# A minibinder against succinate dehydrogenase assembly factor 2

The binder covers a mostly helical surface of mitochondrial succinate dehydrogenase assembly factor 2 from Otophysi, where hydrophobic side chains lie among charged ones and beside a loop.

Target sequence: MPPWQERTGESLDIKRKRLLYESRKRGMLENCILLSLFAKQYLNTMSESQLKQYDRLINEPSNDWDIYYWATEAKPTPDVYQGEVMDLLIEFAKNKDMEQRLDAPNLEYLDKNS

Starting binder, 67 residues: DRERFYRLALSLFAGFVKDPENMNDEDFDIIEELFEDLLDDIEGNPDYDYFADEARRLLSIVREARQ

Co-folded model of the target and the binder:
């Protein structure tokens, strides 16, 4: 098992792109959606320390489903993964700010108000 | 729980469709692919037609924002 090590000379931009790619490459649709969208929203503003936390979170666990269960609070997060990034992911998965309400103004509603 | 996942996914997508100016073509490609995967999963569960309708509506908005 190689210890987690950063490449010499890896810029933050390259690290963000790598982690975005790895967020998309999950074995479960749940994680593909959750992590891809989370990464798009947050990776560009993460500090190097936060990127390291995210890197460990998505690469160290052996069971990809556990990440989803921690983010949705179906299981408690292990202490080693608790931190700023996990807090952001949990809040992102709650997503109460996106209360556009899944109302049924249907697809037939077009352009009347704009 | 399937319903909880669908609600979460659609809620997250809705957030992205309201702020598309920070998205490049690659971001739109990925989001569209994720939408299509979600729709395929929802349509396999006929009890969830409401979520499929919402997913199609949001996908239409994404496509318009992309031009």
């Amino acid at each position: 098992m190689p210890p987690w090590q950063e490449r010499t000379g890896e810029s933050l931009d390259i690290k963000r792109k790598r982690l975005l790619y790895e967020s998309r490459k999950r074995g479960m649709l749940e994680n593909c959606i959750l992590l891809s969208l989370f990464a798009k929203q947050y990776l560009n503003t993460m500090s190097e320390s936060q990127l390291k936390q995210y890197d460990r979170l998505i690469n160290e666990p052996s069971n990809d489903w556990d990440i989803y269960y921690w983010a949705t609070e179906a299981k408690p997060t292990p202490d080693v993964y608790q931190g700023e990034v996990m807090d952001l992911l949990i809040e992102f998965a709650k997503n109460k700010d996106m209360e556009q309400r899944l109302d049924a103004p249907n697809l037939e509603y077009l352009d009347k108000n704009s | 729980d399937r319903e909880r996942f669908y609600r979460l996914a659609l809620s997250l997508f809705a957030g992205f469709v309201k702020d598309p100016e920070n998205m490049n073509d690659e971001d739109f490609d990925i989001i569209e692919e994720l939408f299509e995967d979600l729709l395929d999963d929802i349509e396999g569960n006929p009890d969830y037609d409401y979520f499929a309708d919402e997913a199609r509506r949001l996908l239409s908005i994404v496509r318009e924002a992309r031009q």

The binder's first helix runs across target E30, I33 and L37 and reaches target F92 and N95. Its second helix shares the hydrophobic patch and forms salt bridges with target R24 and K40. All complexes here are computer models, and every binding outcome is predicted from them rather than measured.

Each candidate makes two edits to the current lead, initially the starting binder. Edited positions always belong to the binder.

## The first helix and the target's helical face

Candidate 1 changes F to I at position 16 and R to M at position 56. Binder F16 rests against target L37 and K40, while R56, in the third helix, has no stable contact. The pair is predicted to be neutral, and the current lead stays. I16 keeps only target L37, but the binder shifts and gains contacts with target M98 and L37 elsewhere, which may offset the loss.

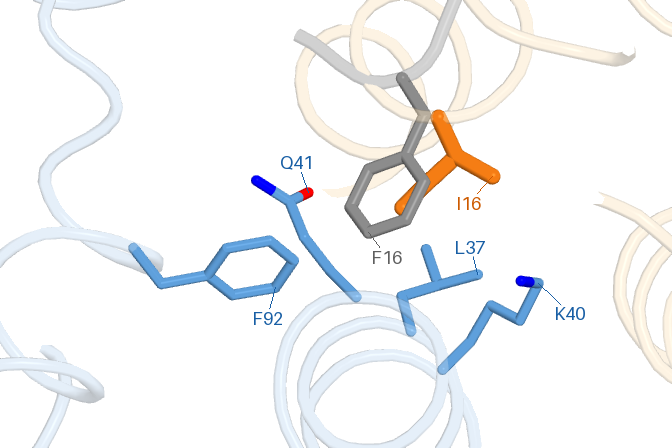
F to I at position 16 near target L37, K40 and F92, with the old side chain gray, the new one orange and target residues blue. Throughout, dashed lines are the polar contacts of just the one model drawn; the description keeps to bonds found in a majority of the models.

Candidate 2 replaces the same ring, F to W at position 16, and adds E to F at position 54, where the glutamate grazes target A104. The predicted effect is deleterious. The binder moves, W16 has no lasting partner, and F54 meets target L102, L107 and L110. These new hydrophobic contacts apparently fail to compensate for those lost at position 16.

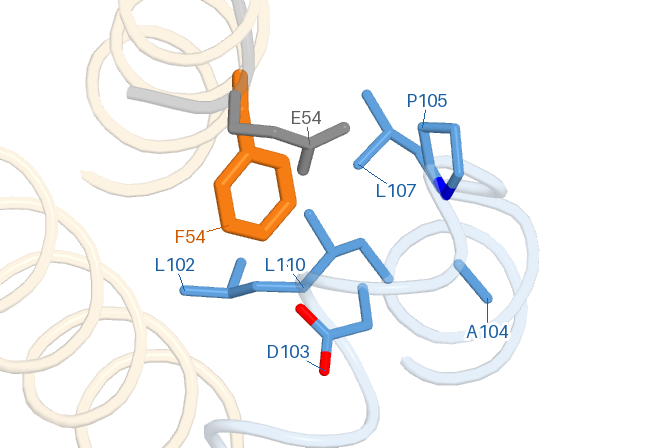
E to F at position 54, with target L102, A104, L107 and L110.

Candidate 3 makes F to Y at position 5 and R to S at position 57. Binder F5 nestles among target L29, E30, I33 and Y68; binder R57 has no regular partner. This combination is predicted to be strongly deleterious. The binder cannot be placed reliably, so there are no contacts to explain the result. One possibility is that the site accommodates an added hydroxyl poorly.

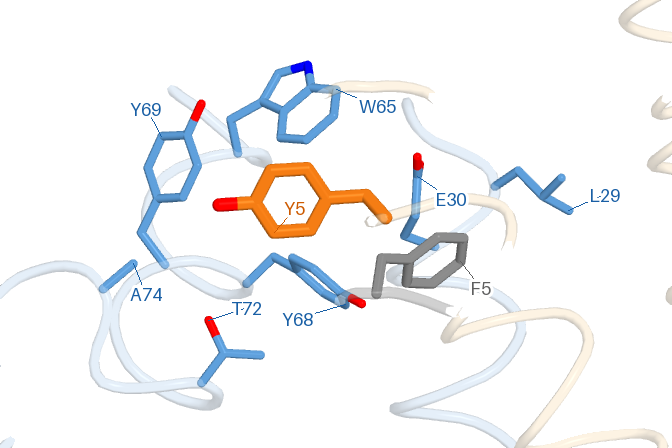
F to Y at position 5, with target L29, E30 and Y68.

Candidate 4 combines F to Q at position 16, removing the ring against target L37 and K40, with S to A at position 60, which lacks a steady contact. The edits are predicted to be beneficial, and this becomes the current lead. Q16 still touches target L37 and now hydrogen bonds to target K40. The binder resettles, adding contacts with target L20, S36 and Y68 and losing the backbone hydrogen bond from its N22 to target K40. Glutamine may suit this boundary by offering methylenes to the leucine and an amide oxygen to the lysine, though neither edit is tested alone.

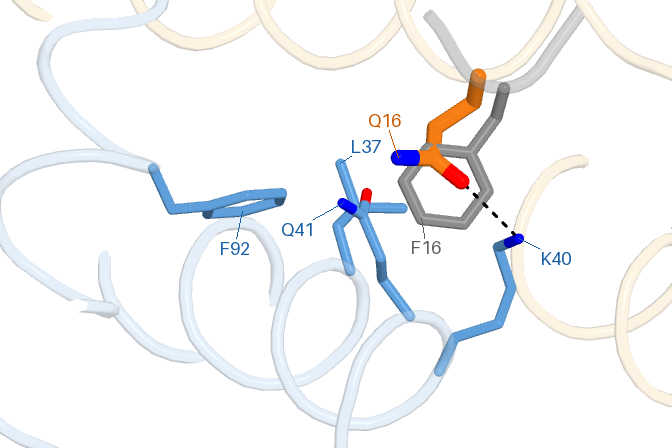
F to Q at position 16, with target L37, K40 and F92.

## Around target N95 and K40

Candidate 5 carries S to R at position 11 and D to T at position 27. Binder S11 hydrogen bonds to target N95, partly through backbone, and binder D27 lies against target K40. The result is predicted to be deleterious. R11 keeps only the backbone bond and adds a salt bridge to target D103, while T27 still touches the lysine. The new bridge may not repay the loss of serine's other bond and of a negative charge beside target K40.

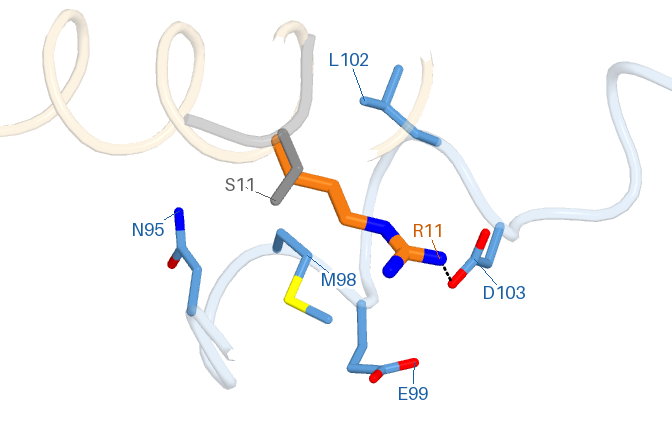
S to R at position 11, with target N95, M98 and D103.

Candidate 6 edits that serine again, S to I at position 11, alongside D to L at position 41, which touches target L29. Here the prediction is strongly deleterious. Both new residues keep their neighbors, but I11 makes no hydrogen bond to target N95, and as the binder shifts its L8 leaves target A93. Losing the small polar anchor is a plausible cause.

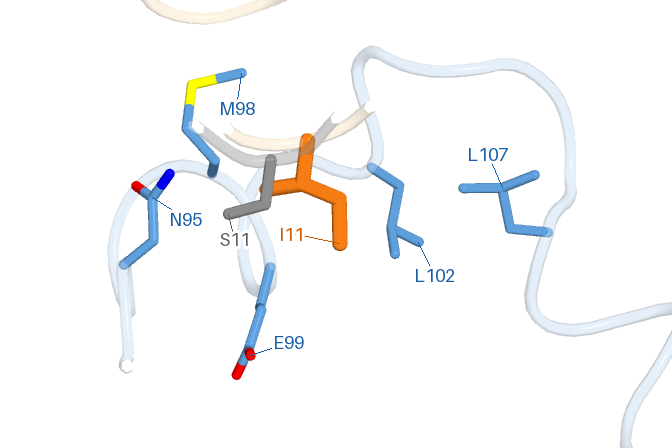
S to I at position 11, with target N95, M98 and L102.

Candidate 7 introduces G to R at position 15 and Y to R at position 50. Binder G15 only brushes target M98, and binder Y50 has no persistent contact. Predicted to be beneficial, the pair is carried into the current lead. R15 hydrogen bonds to the backbone of target F92 and K94, and R50 reaches target L110, although target N95 loses its backbone bond with binder S11 and its contact with binder L12. Arginine's long reach to backbone carbonyls probably helps, but either edit could contribute.

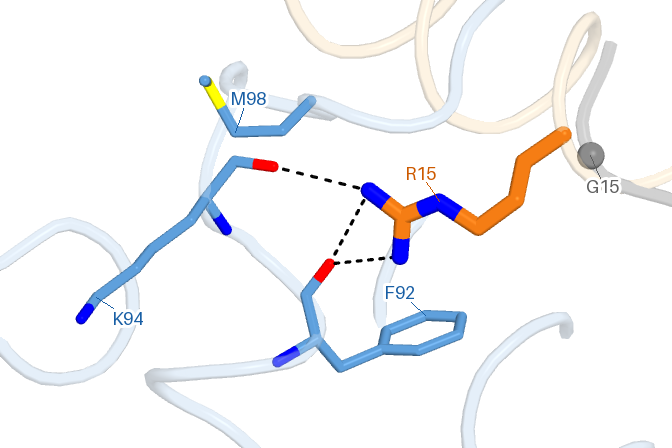
G to R at position 15, with target F92, K94 and M98.

Candidate 8 pairs D to Y at position 27, against target K40, with F to L at position 51, which has no stable target partner. It is predicted to be strongly deleterious. Y27 still touches target K40, but the binder moves, and that lysine loses its hydrogen bond with binder Q16 and its contact with binder I31. The bulky ring may disrupt this arrangement, while L51, still unengaged, could alter the binder's own packing.

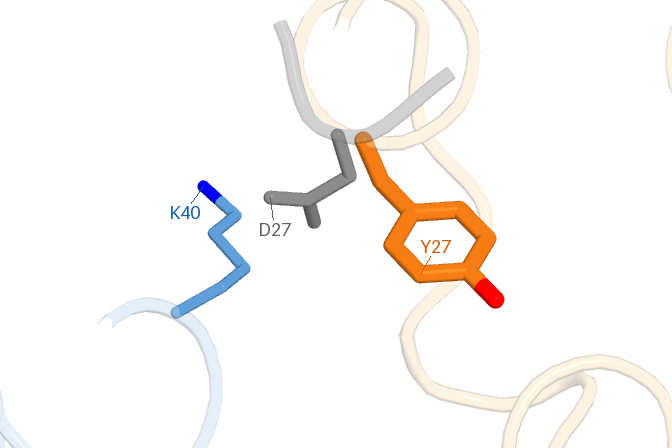
D to Y at position 27, with target K40.

## Along the first helix, from target E30 to F92

Candidate 9 makes F to L at position 13 and G to A at position 44. Binder F13 covers target I33 and L37, whereas binder G44 makes no lasting contact. The predicted effect is beneficial, and both edits join the current lead. L13 retains only target L37 and A44 gains no partner, so the contacts do not explain the gain. Leucine might fit more comfortably, or alanine might stabilize the second helix.

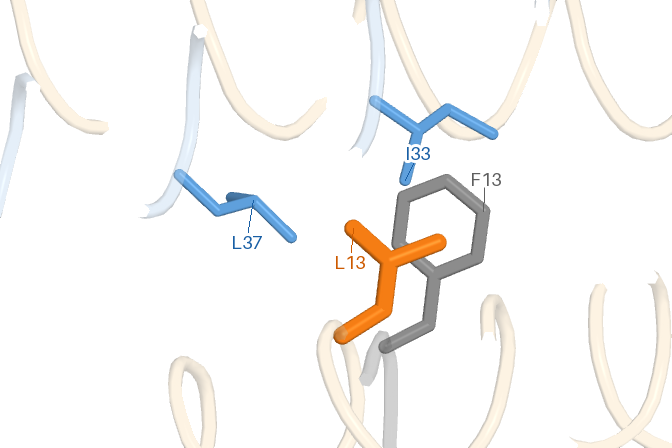
F to L at position 13, with target I33 and L37.

Candidate 10 has F to M at position 5 and E to K at position 33. Binder F5 contacts target L29, E30 and I33, and binder E33 forms a salt bridge with target R24. Together the edits are predicted to be strongly deleterious. M5 keeps only target E30, and K33 disengages. In the shifted binder, E26 pairs with target R24 and I30 leaves target L20. Reduced hydrophobic coverage and charge reversal beside an arginine are both likely costs.

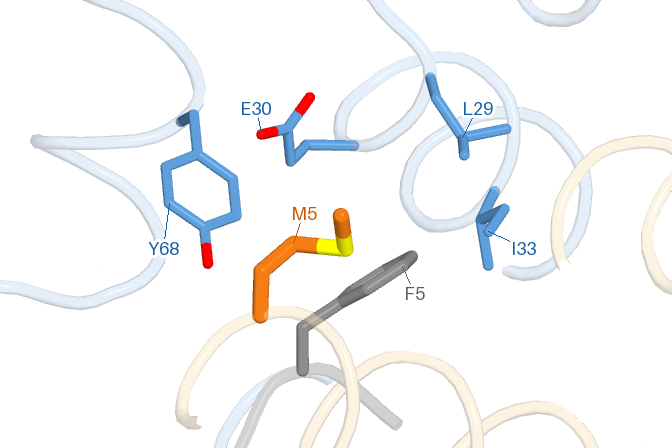
F to M at position 5, with target L29, E30 and I33.

Candidate 11 changes A to L at position 9 and R to H at position 15. Binder A9 sits against target I33, and binder R15 bonds to the backbone of target F92. A strongly deleterious effect is predicted. L9 touches target E30 and I33, while H15 trades the bond for contact with target K96. The binder shifts: its L13 gains target I33, but its F5 loses that residue and its S11 loses the bond to target N95. Leucine may act as a wedge, and histidine may be too short.

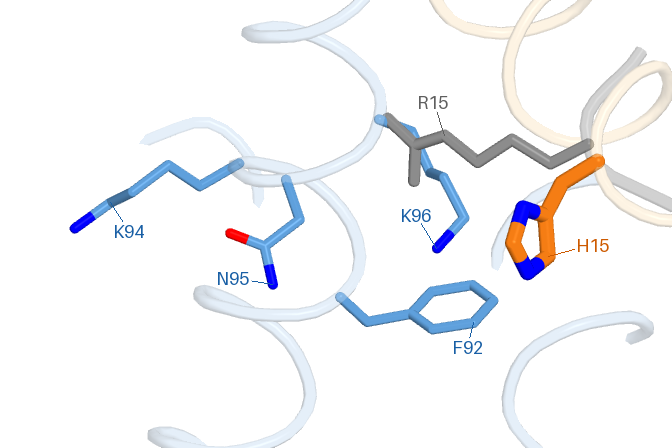
R to H at position 15, with target F92, N95 and K96.

Candidate 12 combines L to V at position 13, which contacts target L37, with R to K at position 15, the donor to target F92's backbone. These edits are predicted to be strongly deleterious. V13 only skims target I33 and L37, and K15 rests on target M98 without the hydrogen bond. Preserving hydrophobicity and charge seems insufficient when reach and geometry change.

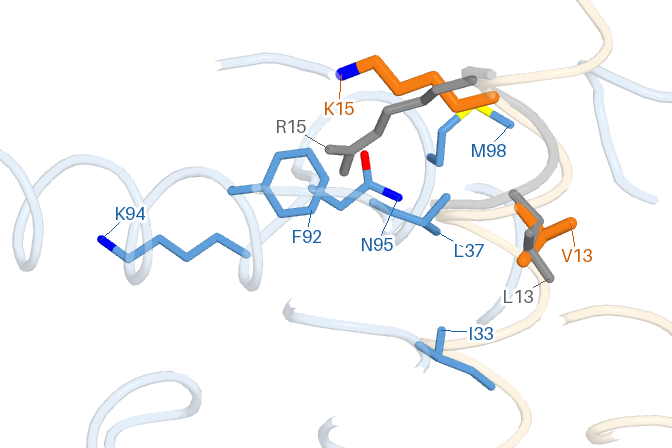
R to K at position 15 and L to V at position 13, with target I33, L37, F92 and M98.

Candidate 13 brings L to F at position 12, against target F92, and K to N at position 18, which has no regular partner. The prediction is strongly deleterious. F12 touches target L37, F92 and M98, N18 stays unengaged, and the displaced binder gains contacts with target L20, K25 and L110. These gains do not explain the outcome; perhaps the larger ring forces a poorer overall fit.

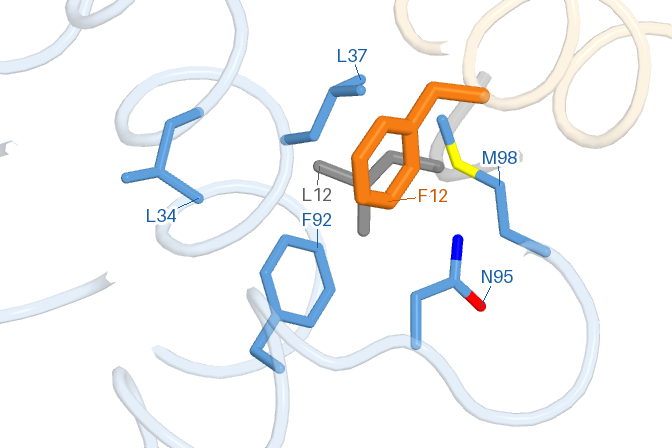
L to F at position 12, with target L37, F92 and M98.

## Both helices around target I33

Candidate 14 makes L to Q at position 10 and L to E at position 34. Binder L10 has no stable target contact, while binder L34 spans target C32, I33, S36 and L37. This pair is predicted to be deleterious. Q10 remains unengaged. E34 keeps target I33 and hydrogen bonds to target S36 but loses the other two, while binder I30 gains target S36 and K40. Placing a carboxylate in a largely hydrophobic site probably costs more than the bond returns.

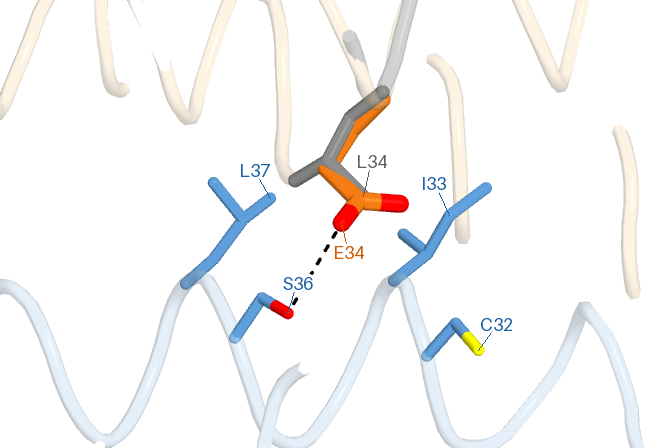
L to E at position 34, with target C32, I33, S36 and L37.

Candidate 15 carries A to G at position 9, against target I33, and I to K at position 30, against target L20 and R24. Its predicted effect is strongly deleterious. G9 scarcely reaches target I33, and K30 keeps only target R24. The binder shifts, breaking its E33 salt bridge and pulling its L34 off target S36 and L37, despite new contacts with target T72 and I33. Repulsion between lysine and arginine may contribute, as may glycine's tendency to loosen helices.

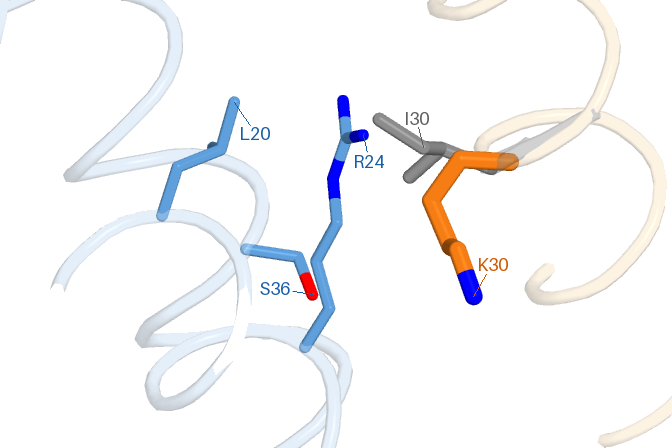
I to K at position 30, with target L20, R24 and S36.

Candidate 16 joins F to Q at position 5, the ring on target L29, E30 and I33, with R to H at position 7, which lightly touches target N95. It is predicted to be deleterious. Q5 holds only target E30, H7 contacts target E99 and hydrogen bonds to target D103, and binder L13 gains target I33. As with methionine, the ring's hydrophobic contacts disappear, which likely outweighs the additions.

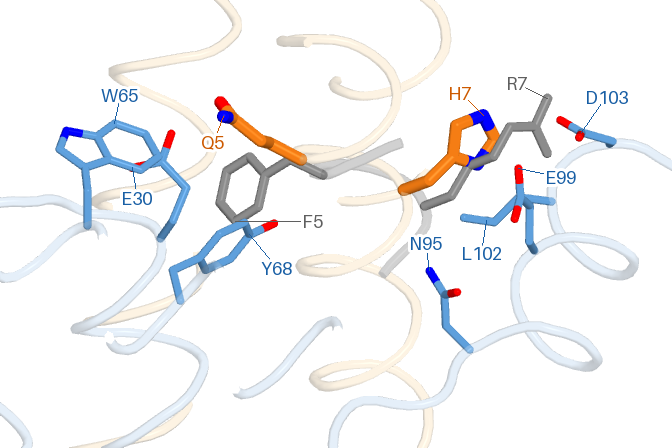
F to Q at position 5 and R to H at position 7, with target E30, Y68, E99 and D103.

Candidate 17 changes L to Q at position 12, beside target F92, and L to I at position 34, over target C32, I33, S36 and L37. A deleterious outcome is predicted. Q12 stays against target F92 and bonds to its backbone, but binder I34 misses target C32, and a shift takes binder A9 off target I33. Leucine's shape and nonpolar character may fit both sites better.

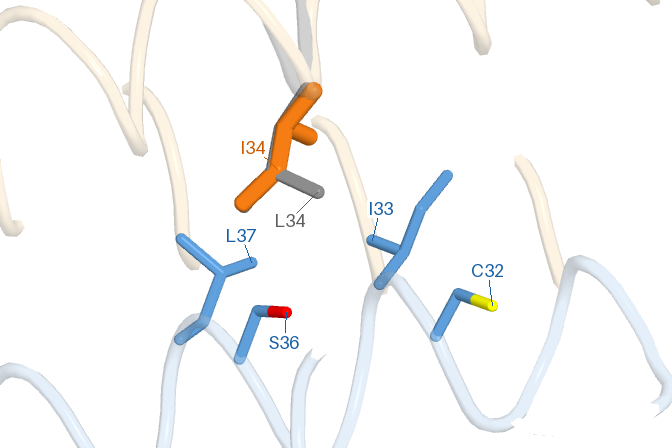
L to I at position 34, with target C32, I33, S36 and L37.

## The whole interface

Candidate 9 is the best design overall and is predicted to bind far better than the start. It carries binder L13, R15, Q16, A44, R50 and A60, and its interface is modeled with confidence.

Final sequence: DRERFYRLALSLLARQVKDPENMNDEDFDIIEELFEDLLDDIEANPDYDRFADEARRLLAIVREARQ

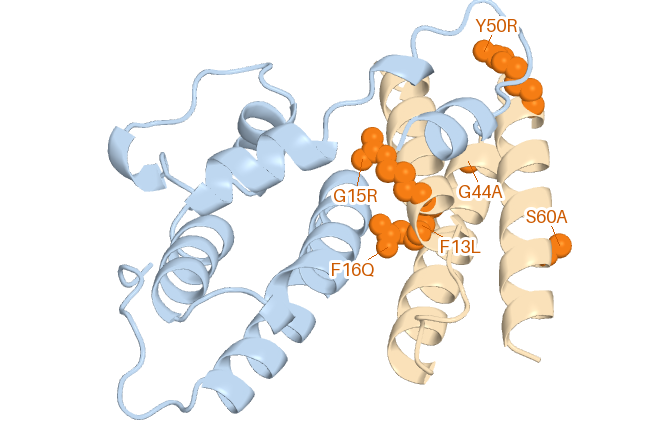
The final complex, with the target pale blue, the binder pale orange and side chains that differ from the start as orange spheres.

Because the edits come in pairs, preferences at single positions remain inferences. The predictions favor a closely fitted hydrophobic center: binder F5 over target L29 and I33, a small A9 against target I33, and leucines at positions 12, 13 and 34, facing target F92, L37 and the C32 region respectively.

Around that center, they favor polar side chains of suitable reach: binder S11 for target N95, R15 for the backbone of target F92, and Q16 and D27 beside target K40. Near target L20 and R24, they favor a hydrophobic residue at position 30 and an acidic one at 33.

The predictions disfavor designs that replace binder F5, add bulk at positions 9, 11, 12 or 27, shorten the side chains at 9, 13 or 15, put an acid at 34, or bring positive charge near target R24. Extra contacts at the periphery generally do not make up, in these models, for disturbing the central fit.